The surface covered by the binder was a helical stretch of a DUF4124 domain-containing protein from Ectothiorhodospiraceae, where exposed methionine, valine and leucine side chains lay among charged and polar ones. The binder was a 71-residue miniprotein. All structures and judgments of binding described here were predicted by computation, and none was measured.

Target sequence: MIHLPARWPTQLLAGTLLLTMASGAGAQMYRWVDEDGQVHFSDTPPTDAGRYDREVLDRRGLVVERLERAQTAEEREREQARQAAEAETARREAEQSRADRILLQSFGSERELLHARDDRLAMVDGNINLVRNKLSSLQEQHEEARDRAQRLQAQDRELPENLQRRLSSLERQILRHEEQLVARQQEREALVERFNRDLKRLRQLRQEQEGPAS

Starting binder sequence: MKTDKEVIEEALKILEKHDSKIDPEAVESIRRLARNPDDRIDAFILLYDLILEVDNPVAFGIIRRVLRRYQ

A model of the two together, with the target as the first chain:
Amino acid sequence: MIHLPARWPTQLLAGTLLLTMASGAGAQMYRWVDEDGQVHFSDTPPTDAGRYDREVLDRRGLVVERLERAQTAEEREREQARQAAEAETARREAEQSRADRILLQSFGSERELLHARDDRLAMVDGNINLVRNKLSSLQEQHEEARDRAQRLQAQDRELPENLQRRLSSLERQILRHEEQLVARQQEREALVERFNRDLKRLRQLRQEQEGPAS
Amino acid sequence: MKTDKEVIEEALKILEKHDSKIDPEAVESIRRLARNPDDRIDAFILLYDLILEVDNPVAFGIIRRVLRRYQ
Repeated sequence: MIHLPARWPTQLLAGTLLLTMASGAGAQMYRWVDEDGQVHFSDTPPTDAGRYDREVLDRRGLVVERLERAQTAEEREREQARQAAEAETARREAEQSRADRILLQSFGSERELLHARDDRLAMVDGNINLVRNKLSSLQEQHEEARDRAQRLQAQDRELPENLQRRLSSLERQILRHEEQLVARQQEREALVERFNRDLKRLRQLRQEQEGPAS
Repeated sequence: MKTDKEVIEEALKILEKHDSKIDPEAVESIRRLARNPDDRIDAFILLYDLILEVDNPVAFGIIRRVLRRYQ
């Protein structure tokens, strides 16, 4: 049972190669035009390499490479904004494509979508009716408690502490259920709008699948 | 003949079978409320909220059929 280290020769060679690079830059010419329109030549890379577009020439004077100037801060900002807009568009398109796939997989027909809509709306309407029934019951209890409090006050009697707590509790419960009712009505509206959008989109996708064909 | 408590329990069992992401605290709250007839409406309000979160159309249809007898 002998462990052989098989990795060390390769690692040593890689470490050695990091130390040297030879440059042939002295064998090439650089050409550029400054902001005054004057042509410059150099056999060394310009110290202001990013200020101008530049051409690299061989020994025959032929252009072998063109080097672009550095972007200004304004150019960088404009490029970043363009890339962000493209990314946003691509993301939105991917989300739509996924949503379309789910919609087609979920409903085999317009009729199936309408049945699902009706089933969901019936459940929401049932929930709204349950909240309304609870709210009506709470309001009736509150009216009874308030009438008792008014009779005691008409007799110049102080309200019992338990009656005060009951009135406060009923008022909080009424407010809570009123808020629930509004929220559920808003959810119903959103559900209707969602199904209407899905219906329109399903029709479009089904038409695209059948094609404009002939 | 099914009572309100039995209808609620049947619906909860279908939910638990078909949707593993159902909040167990919500289920326990509904069961607790269902034990008391005075809390029955509150139990159904919470149950309907939970059912409306179901994405599985087969499970949703089964549960709605169970509840139709109550409405």

The target's nonpolar strip comprised M123, V124, L130 and V131, with D119 and R120 at one end, K134 at the other, and N127 and R184 alongside. The starting design, which served as the first lead, laid its third helix along this strip and brought its fourth against the M123 end. Throughout, residues numbered above 100 belong to the target, and all others to the binder.

Round 1 combined I45→A and L52→D in the third helix. I45 had packed against the target's L130 and V131, while L52 had rested on M123 and V124 and made a backbone hydrogen bond with R120. Predicted affinity was far lower, and no reliable pose emerged. Shrinking one nonpolar contact and putting a charge in the other probably undermined both ends of the strip, although the two effects could not be separated.

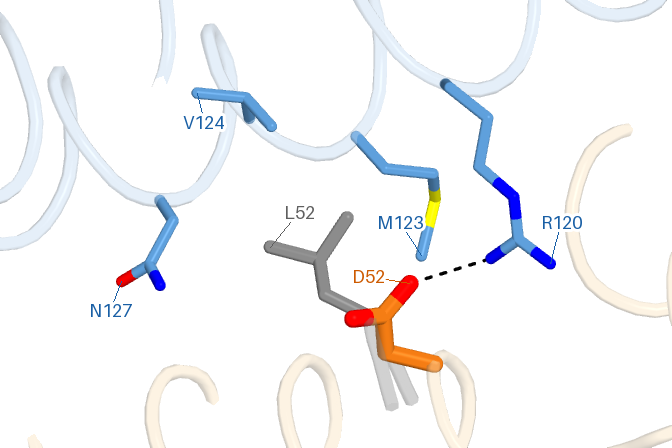
L52→D near R120, M123, V124 and N127, with the old side chain in gray, the new one in orange and target residues in blue. These views use one predicted model apiece and draw its polar contacts as dashes; the description keeps to bonds found in a majority of the models.

In round 2, D42→I replaced the salt-bridge partner of the target's K134, and I45→S replaced the isoleucine lying on L130 and V131. The variant ranked far worse and could not be placed with confidence. Isoleucine cannot pair with a lysine's charge, and serine offers little nonpolar surface, so either loss may have contributed.

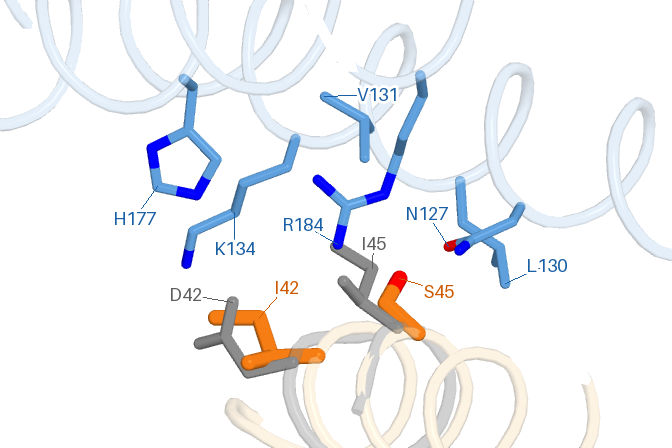
D42→I and I45→S overlaid on the earlier pose, near target residues L130, V131 and K134.

Round 3 paired I51→Q, at a residue that only grazed R120 and M123, with F60→A, at a fourth-helix ring packed against D119, R120 and M123. This design was expected to be a weaker binder. Q51 still brushed M123, but A60 made no lasting contact. Elsewhere, F44 and Y48 left L130 and Y48 turned up against R184, suggesting that the binder had shifted, perhaps for want of the ring's support.

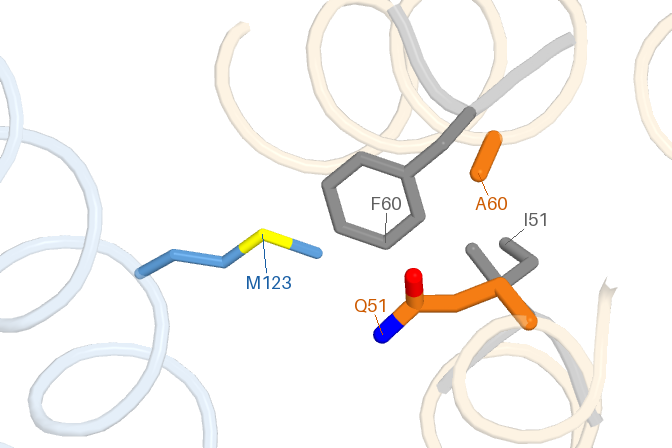
F60→A and I51→Q beside target M123, with the old binder superimposed on the new pose.

The mutations of round 4 were F44→R and F60→Y. F44 had lain against the target's L130, and F60 against D119, R120 and M123. Predicted binding was sharply reduced, with no dependable pose. Arginine is a poor partner for leucine, and tyrosine's added hydroxyl may not have fitted at position 60, but neither was tested alone.

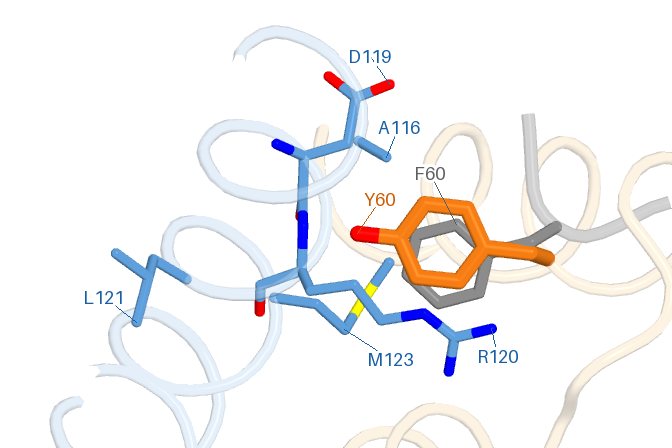
F60→Y overlaid on the earlier pose, near target D119, R120 and M123.

Round 5 introduced I45→Y and D49→Y. I45 had covered L130 and V131, and D49 had formed a hydrogen bond with N127 and a salt bridge with R184. The pair was predicted to weaken binding greatly, and the model found no convincing arrangement. Two large rings one helical turn apart plausibly crowded the face that had to lie against the target.

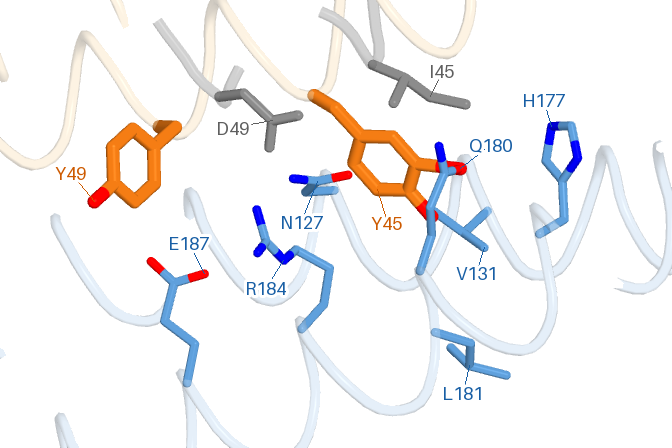
I45→Y and D49→Y near target N127, V131, Q180 and R184.

Round 6 tested I45→T alone, again at the contact with L130 and V131. Predicted affinity was lower. T45 hydrogen-bonded to N127 and Q180 and packed on N127 and R184, while D42 traded K134 for R176 and D49 came near the like-charged E187. Threonine is branched like isoleucine but smaller and polar, and it apparently let the helix slip toward polar partners. Together with the alanine, serine and tyrosine variants, this suggested that position 45 needed a medium-sized aliphatic side chain.

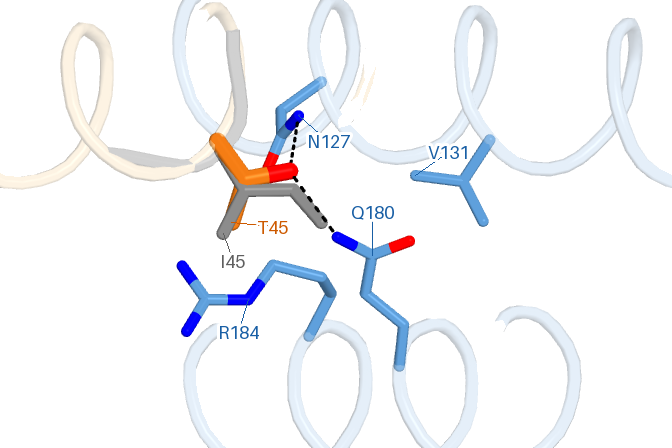
I45→T with target N127, V131, Q180 and R184, the old binder superimposed on the new pose.

In round 7, F60→A was joined by L67→E. Both original residues had touched M123 from the fourth helix, and F60 had also reached D119 and R120. The design ranked worse than the current lead. A60 retained only M123 and E67 lay against G126, while F44 lost L130 and V54 lost its backbone hydrogen bond to R120. Thinner nonpolar cover over the methionine was a likely cause.

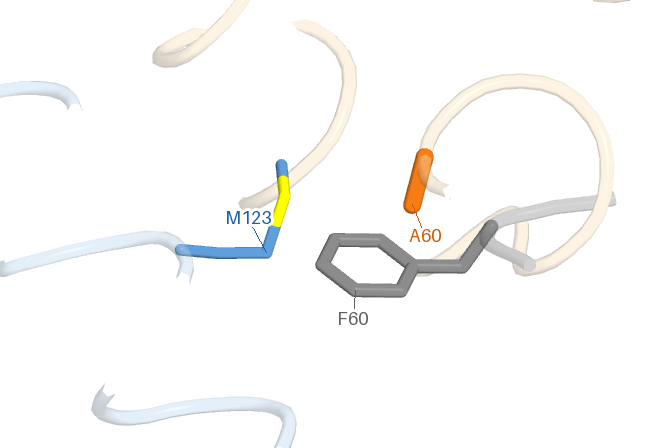
F60→A beside target M123, with the old binder superimposed on the new pose.

Round 8 made F44→Y, at a contact with L130, and Y48→R, at a residue spanning M123, G126, N127 and L130. The result was expected to be a much weaker binder, and its position on the target was unresolved. Glycine leaves room on a helix surface for a flat ring, which a flexible, charged arginine would probably fill poorly. The new hydroxyl at position 44 may also have mattered.

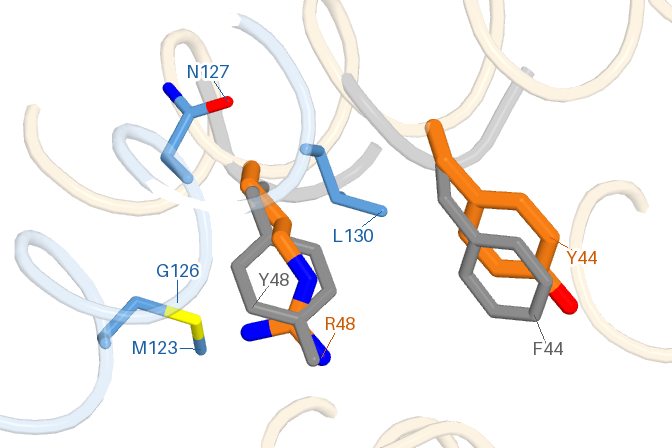
Y48→R and F44→Y near target M123, G126, N127 and L130.

Round 9 brought together I51→R and Y70→A. I51 had only skimmed R120 and M123, and Y70 had no persistent contact with the target. Predicted binding fell steeply, and no trustworthy pose remained. Such sparse contacts did not explain the result, though repulsion from R120 or disturbance of the binder's own fold was possible.

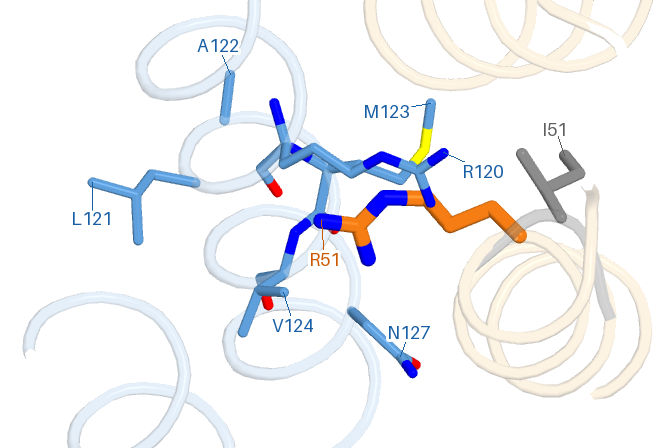
I51→R overlaid on the earlier pose, near target R120, M123 and V124.

Round 10 consisted of R64→S in the fourth helix. The arginine had hydrogen-bonded to the backbone of D119 and packed on D119 and M123. Predicted binding improved, and the variant became the current lead. S64 made only glancing contact with M123, but I45 now reached K134 and I51 packed properly on M123. Removing a long, charged side chain may have let the third helix settle more closely, outweighing the lost hydrogen bond.

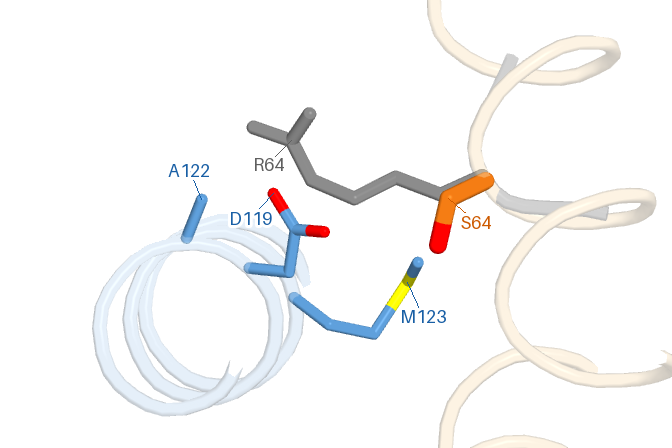
R64→S near target D119, A122 and M123.

To that design, round 11 added I41→L and D49→Q. I41 had packed on K134, and D49 had bonded with N127 and R184. Predicted affinity was higher, and both mutations were carried forward. L41 extended over L130, N133 and K134, whereas Q49 only brushed N127, Q180 and R184. Leucine's broader packing may have supplied the gain, though the mutations were not separated. The salt bridge at position 49 was evidently dispensable in this setting.

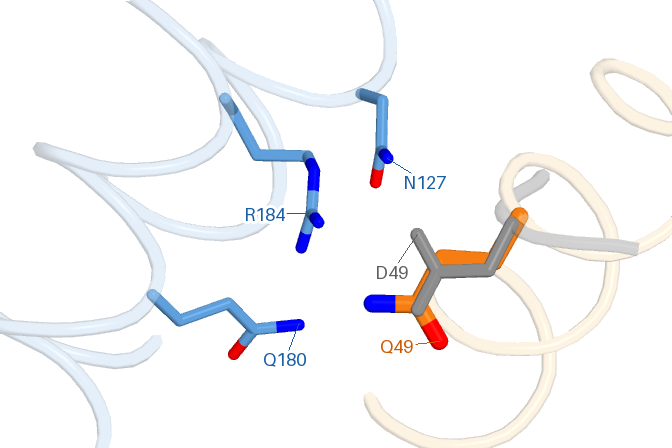
D49→Q near target N127, Q180 and R184.

Round 12 tried L41→W, at the contact with L130, N133 and K134, together with F60→Y, at the contact with D119, R120 and M123. The variant ranked far below the current lead and had no well-defined pose. Tryptophan may have been too bulky. Tyrosine at position 60 had also accompanied a steep fall in round 4, which cast suspicion on it without isolating it.

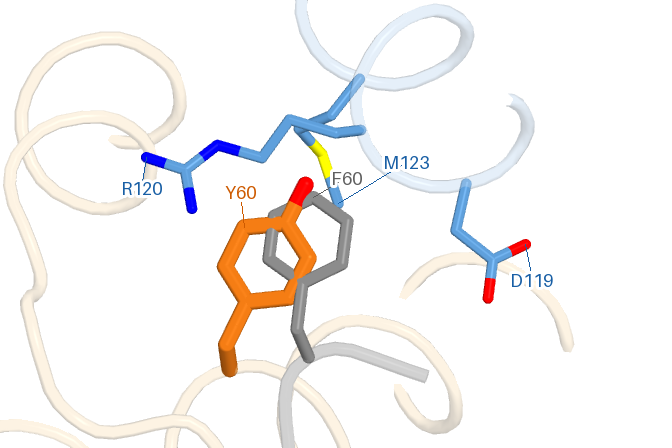
F60→Y near target D119, R120 and M123.

The same two contacts were altered in round 13, by L41→I and F60→V. These mutations were predicted to weaken binding. I41 made no sustained contact, and V60 touched D119 but neither R120 nor M123. Both replacements branch close to the backbone, and they seemed to lack the reach of leucine and phenylalanine.

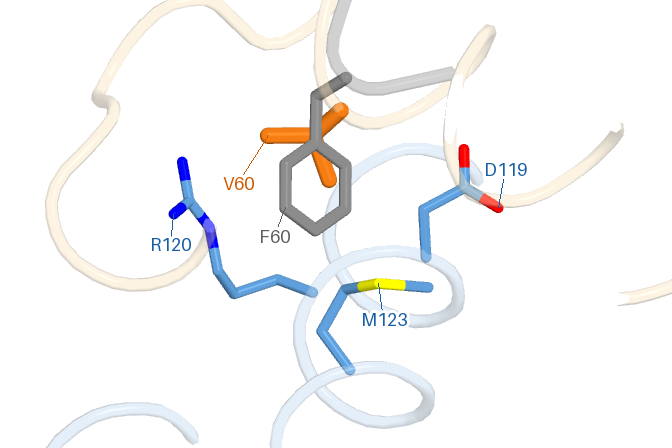
F60→V near target D119, R120 and M123.

Round 14 combined V54→T, in the loop whose backbone hydrogen-bonded to R120, with V58→E, at a fourth-helix position that had no regular contact with the target. The design was expected to be a stronger binder and took over as the current lead. T54 kept the backbone bond, and E58 remained clear of the target. The contacts did not account for the gain, although more polar side chains may have suited these positions on the binder.

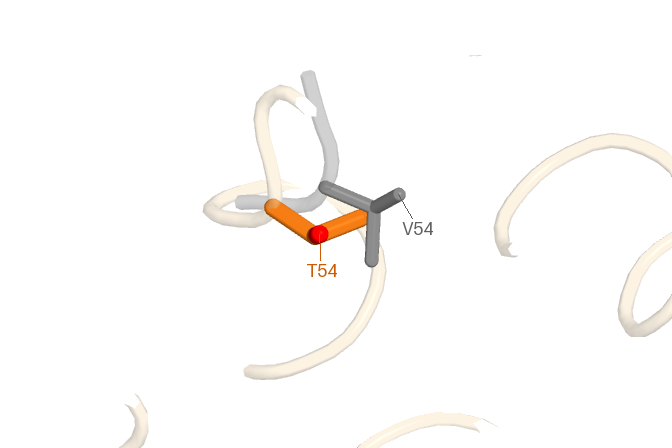
V54→T, with no target residue close enough to be drawn.

In round 15, S64→V replaced the serine that lightly touched M123. Predicted binding was essentially unchanged, and serine was retained. V64 did pack on M123, but to no evident benefit. This fitted the idea that the earlier gain had come from removing arginine, and that either compact side chain would serve.

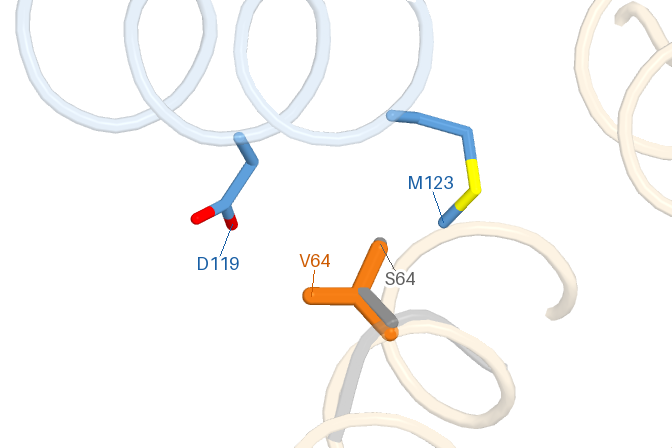
S64→V near target D119 and M123.

Round 16 made S20→P in a loop and R69→D in the fourth helix, where neither residue had steadily touched the target. The variant ranked about level with the current lead and was not adopted. Both new residues also stayed off the interface, which probably explained why a proline and a charge reversal were tolerated.

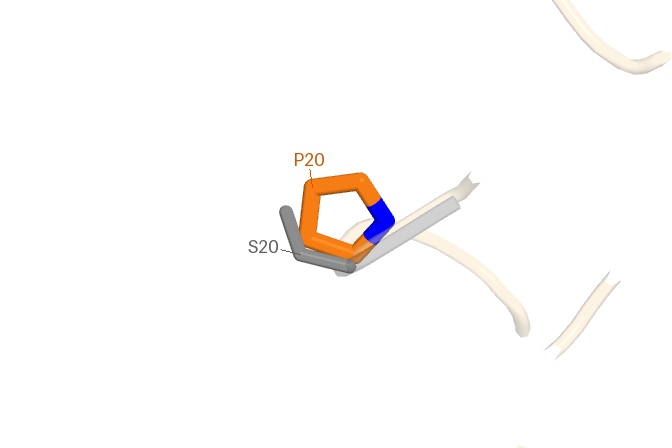
S20→P, with no target residue near enough to be shown.

Round 17 paired D42→W with Y48→T. D42 had formed the salt bridge with K134, and Y48 had covered M123, G126, N127 and L130. Predicted affinity was much lower, and the binder could not be confidently positioned. Tryptophan removed the charge pairing, and threonine was probably too small to replace the central ring. Either could have been responsible.

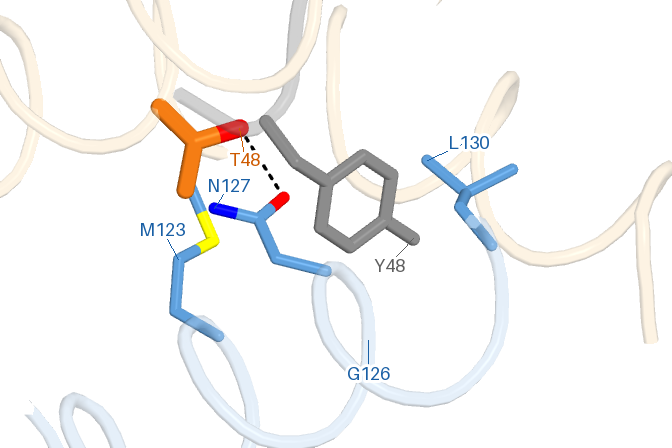
Y48→T near target M123, G126, N127 and L130.

The best design overall was that of round 14, which carried I41→L, D49→Q, V54→T, V58→E and R64→S. It ranked far better than the starting design, and its modelled interface was confident.

Final binder sequence: MKTDKEVIEEALKILEKHDSKIDPEAVESIRRLARNPDDRLDAFILLYQLILETDNPEAFGIISRVLRRYQ

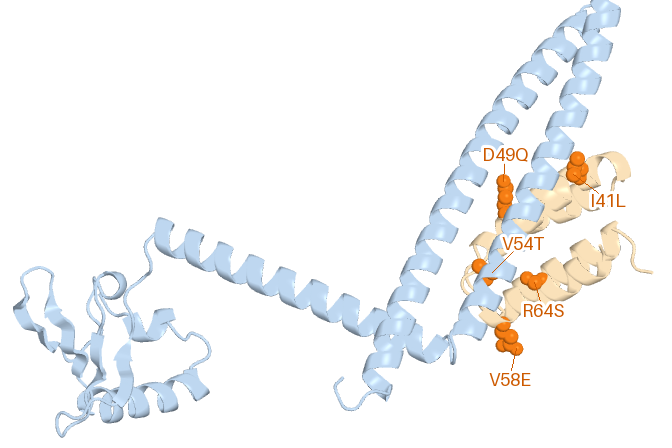
The final complex, with the target in pale blue, the binder in pale orange and the side chains that differ from the start as orange spheres.

Against this target, the predictions favored continuous, closely fitting nonpolar cover from M123 to V131. On the binder's third helix, that meant leucine at 41 and phenylalanine at 44 against L130, isoleucine at 45 on L130 and V131, the ring of Y48 across G126, and I51 and L52 over M123. From the fourth helix, F60 and L67 closed around the same methionine, and a compact residue at 64 was preferred to arginine. Polar contacts lay at the ends, where D42 paired with the target's K134, R68 paired with D119, and the backbone at 52 and 54 bonded to R120. Glutamine at 49, threonine at 54 and glutamate at 58 were part of the favored design.

The predictions disfavored polar, very small or bulky residues at 45, any of the tested departures from phenylalanine at 60, loss of the ring at 48 or the acid at 42, and new charges along the nonpolar strip. Of these preferences, only those at 45 and 64 were supported by single mutations, and the rest were inferred from pairs.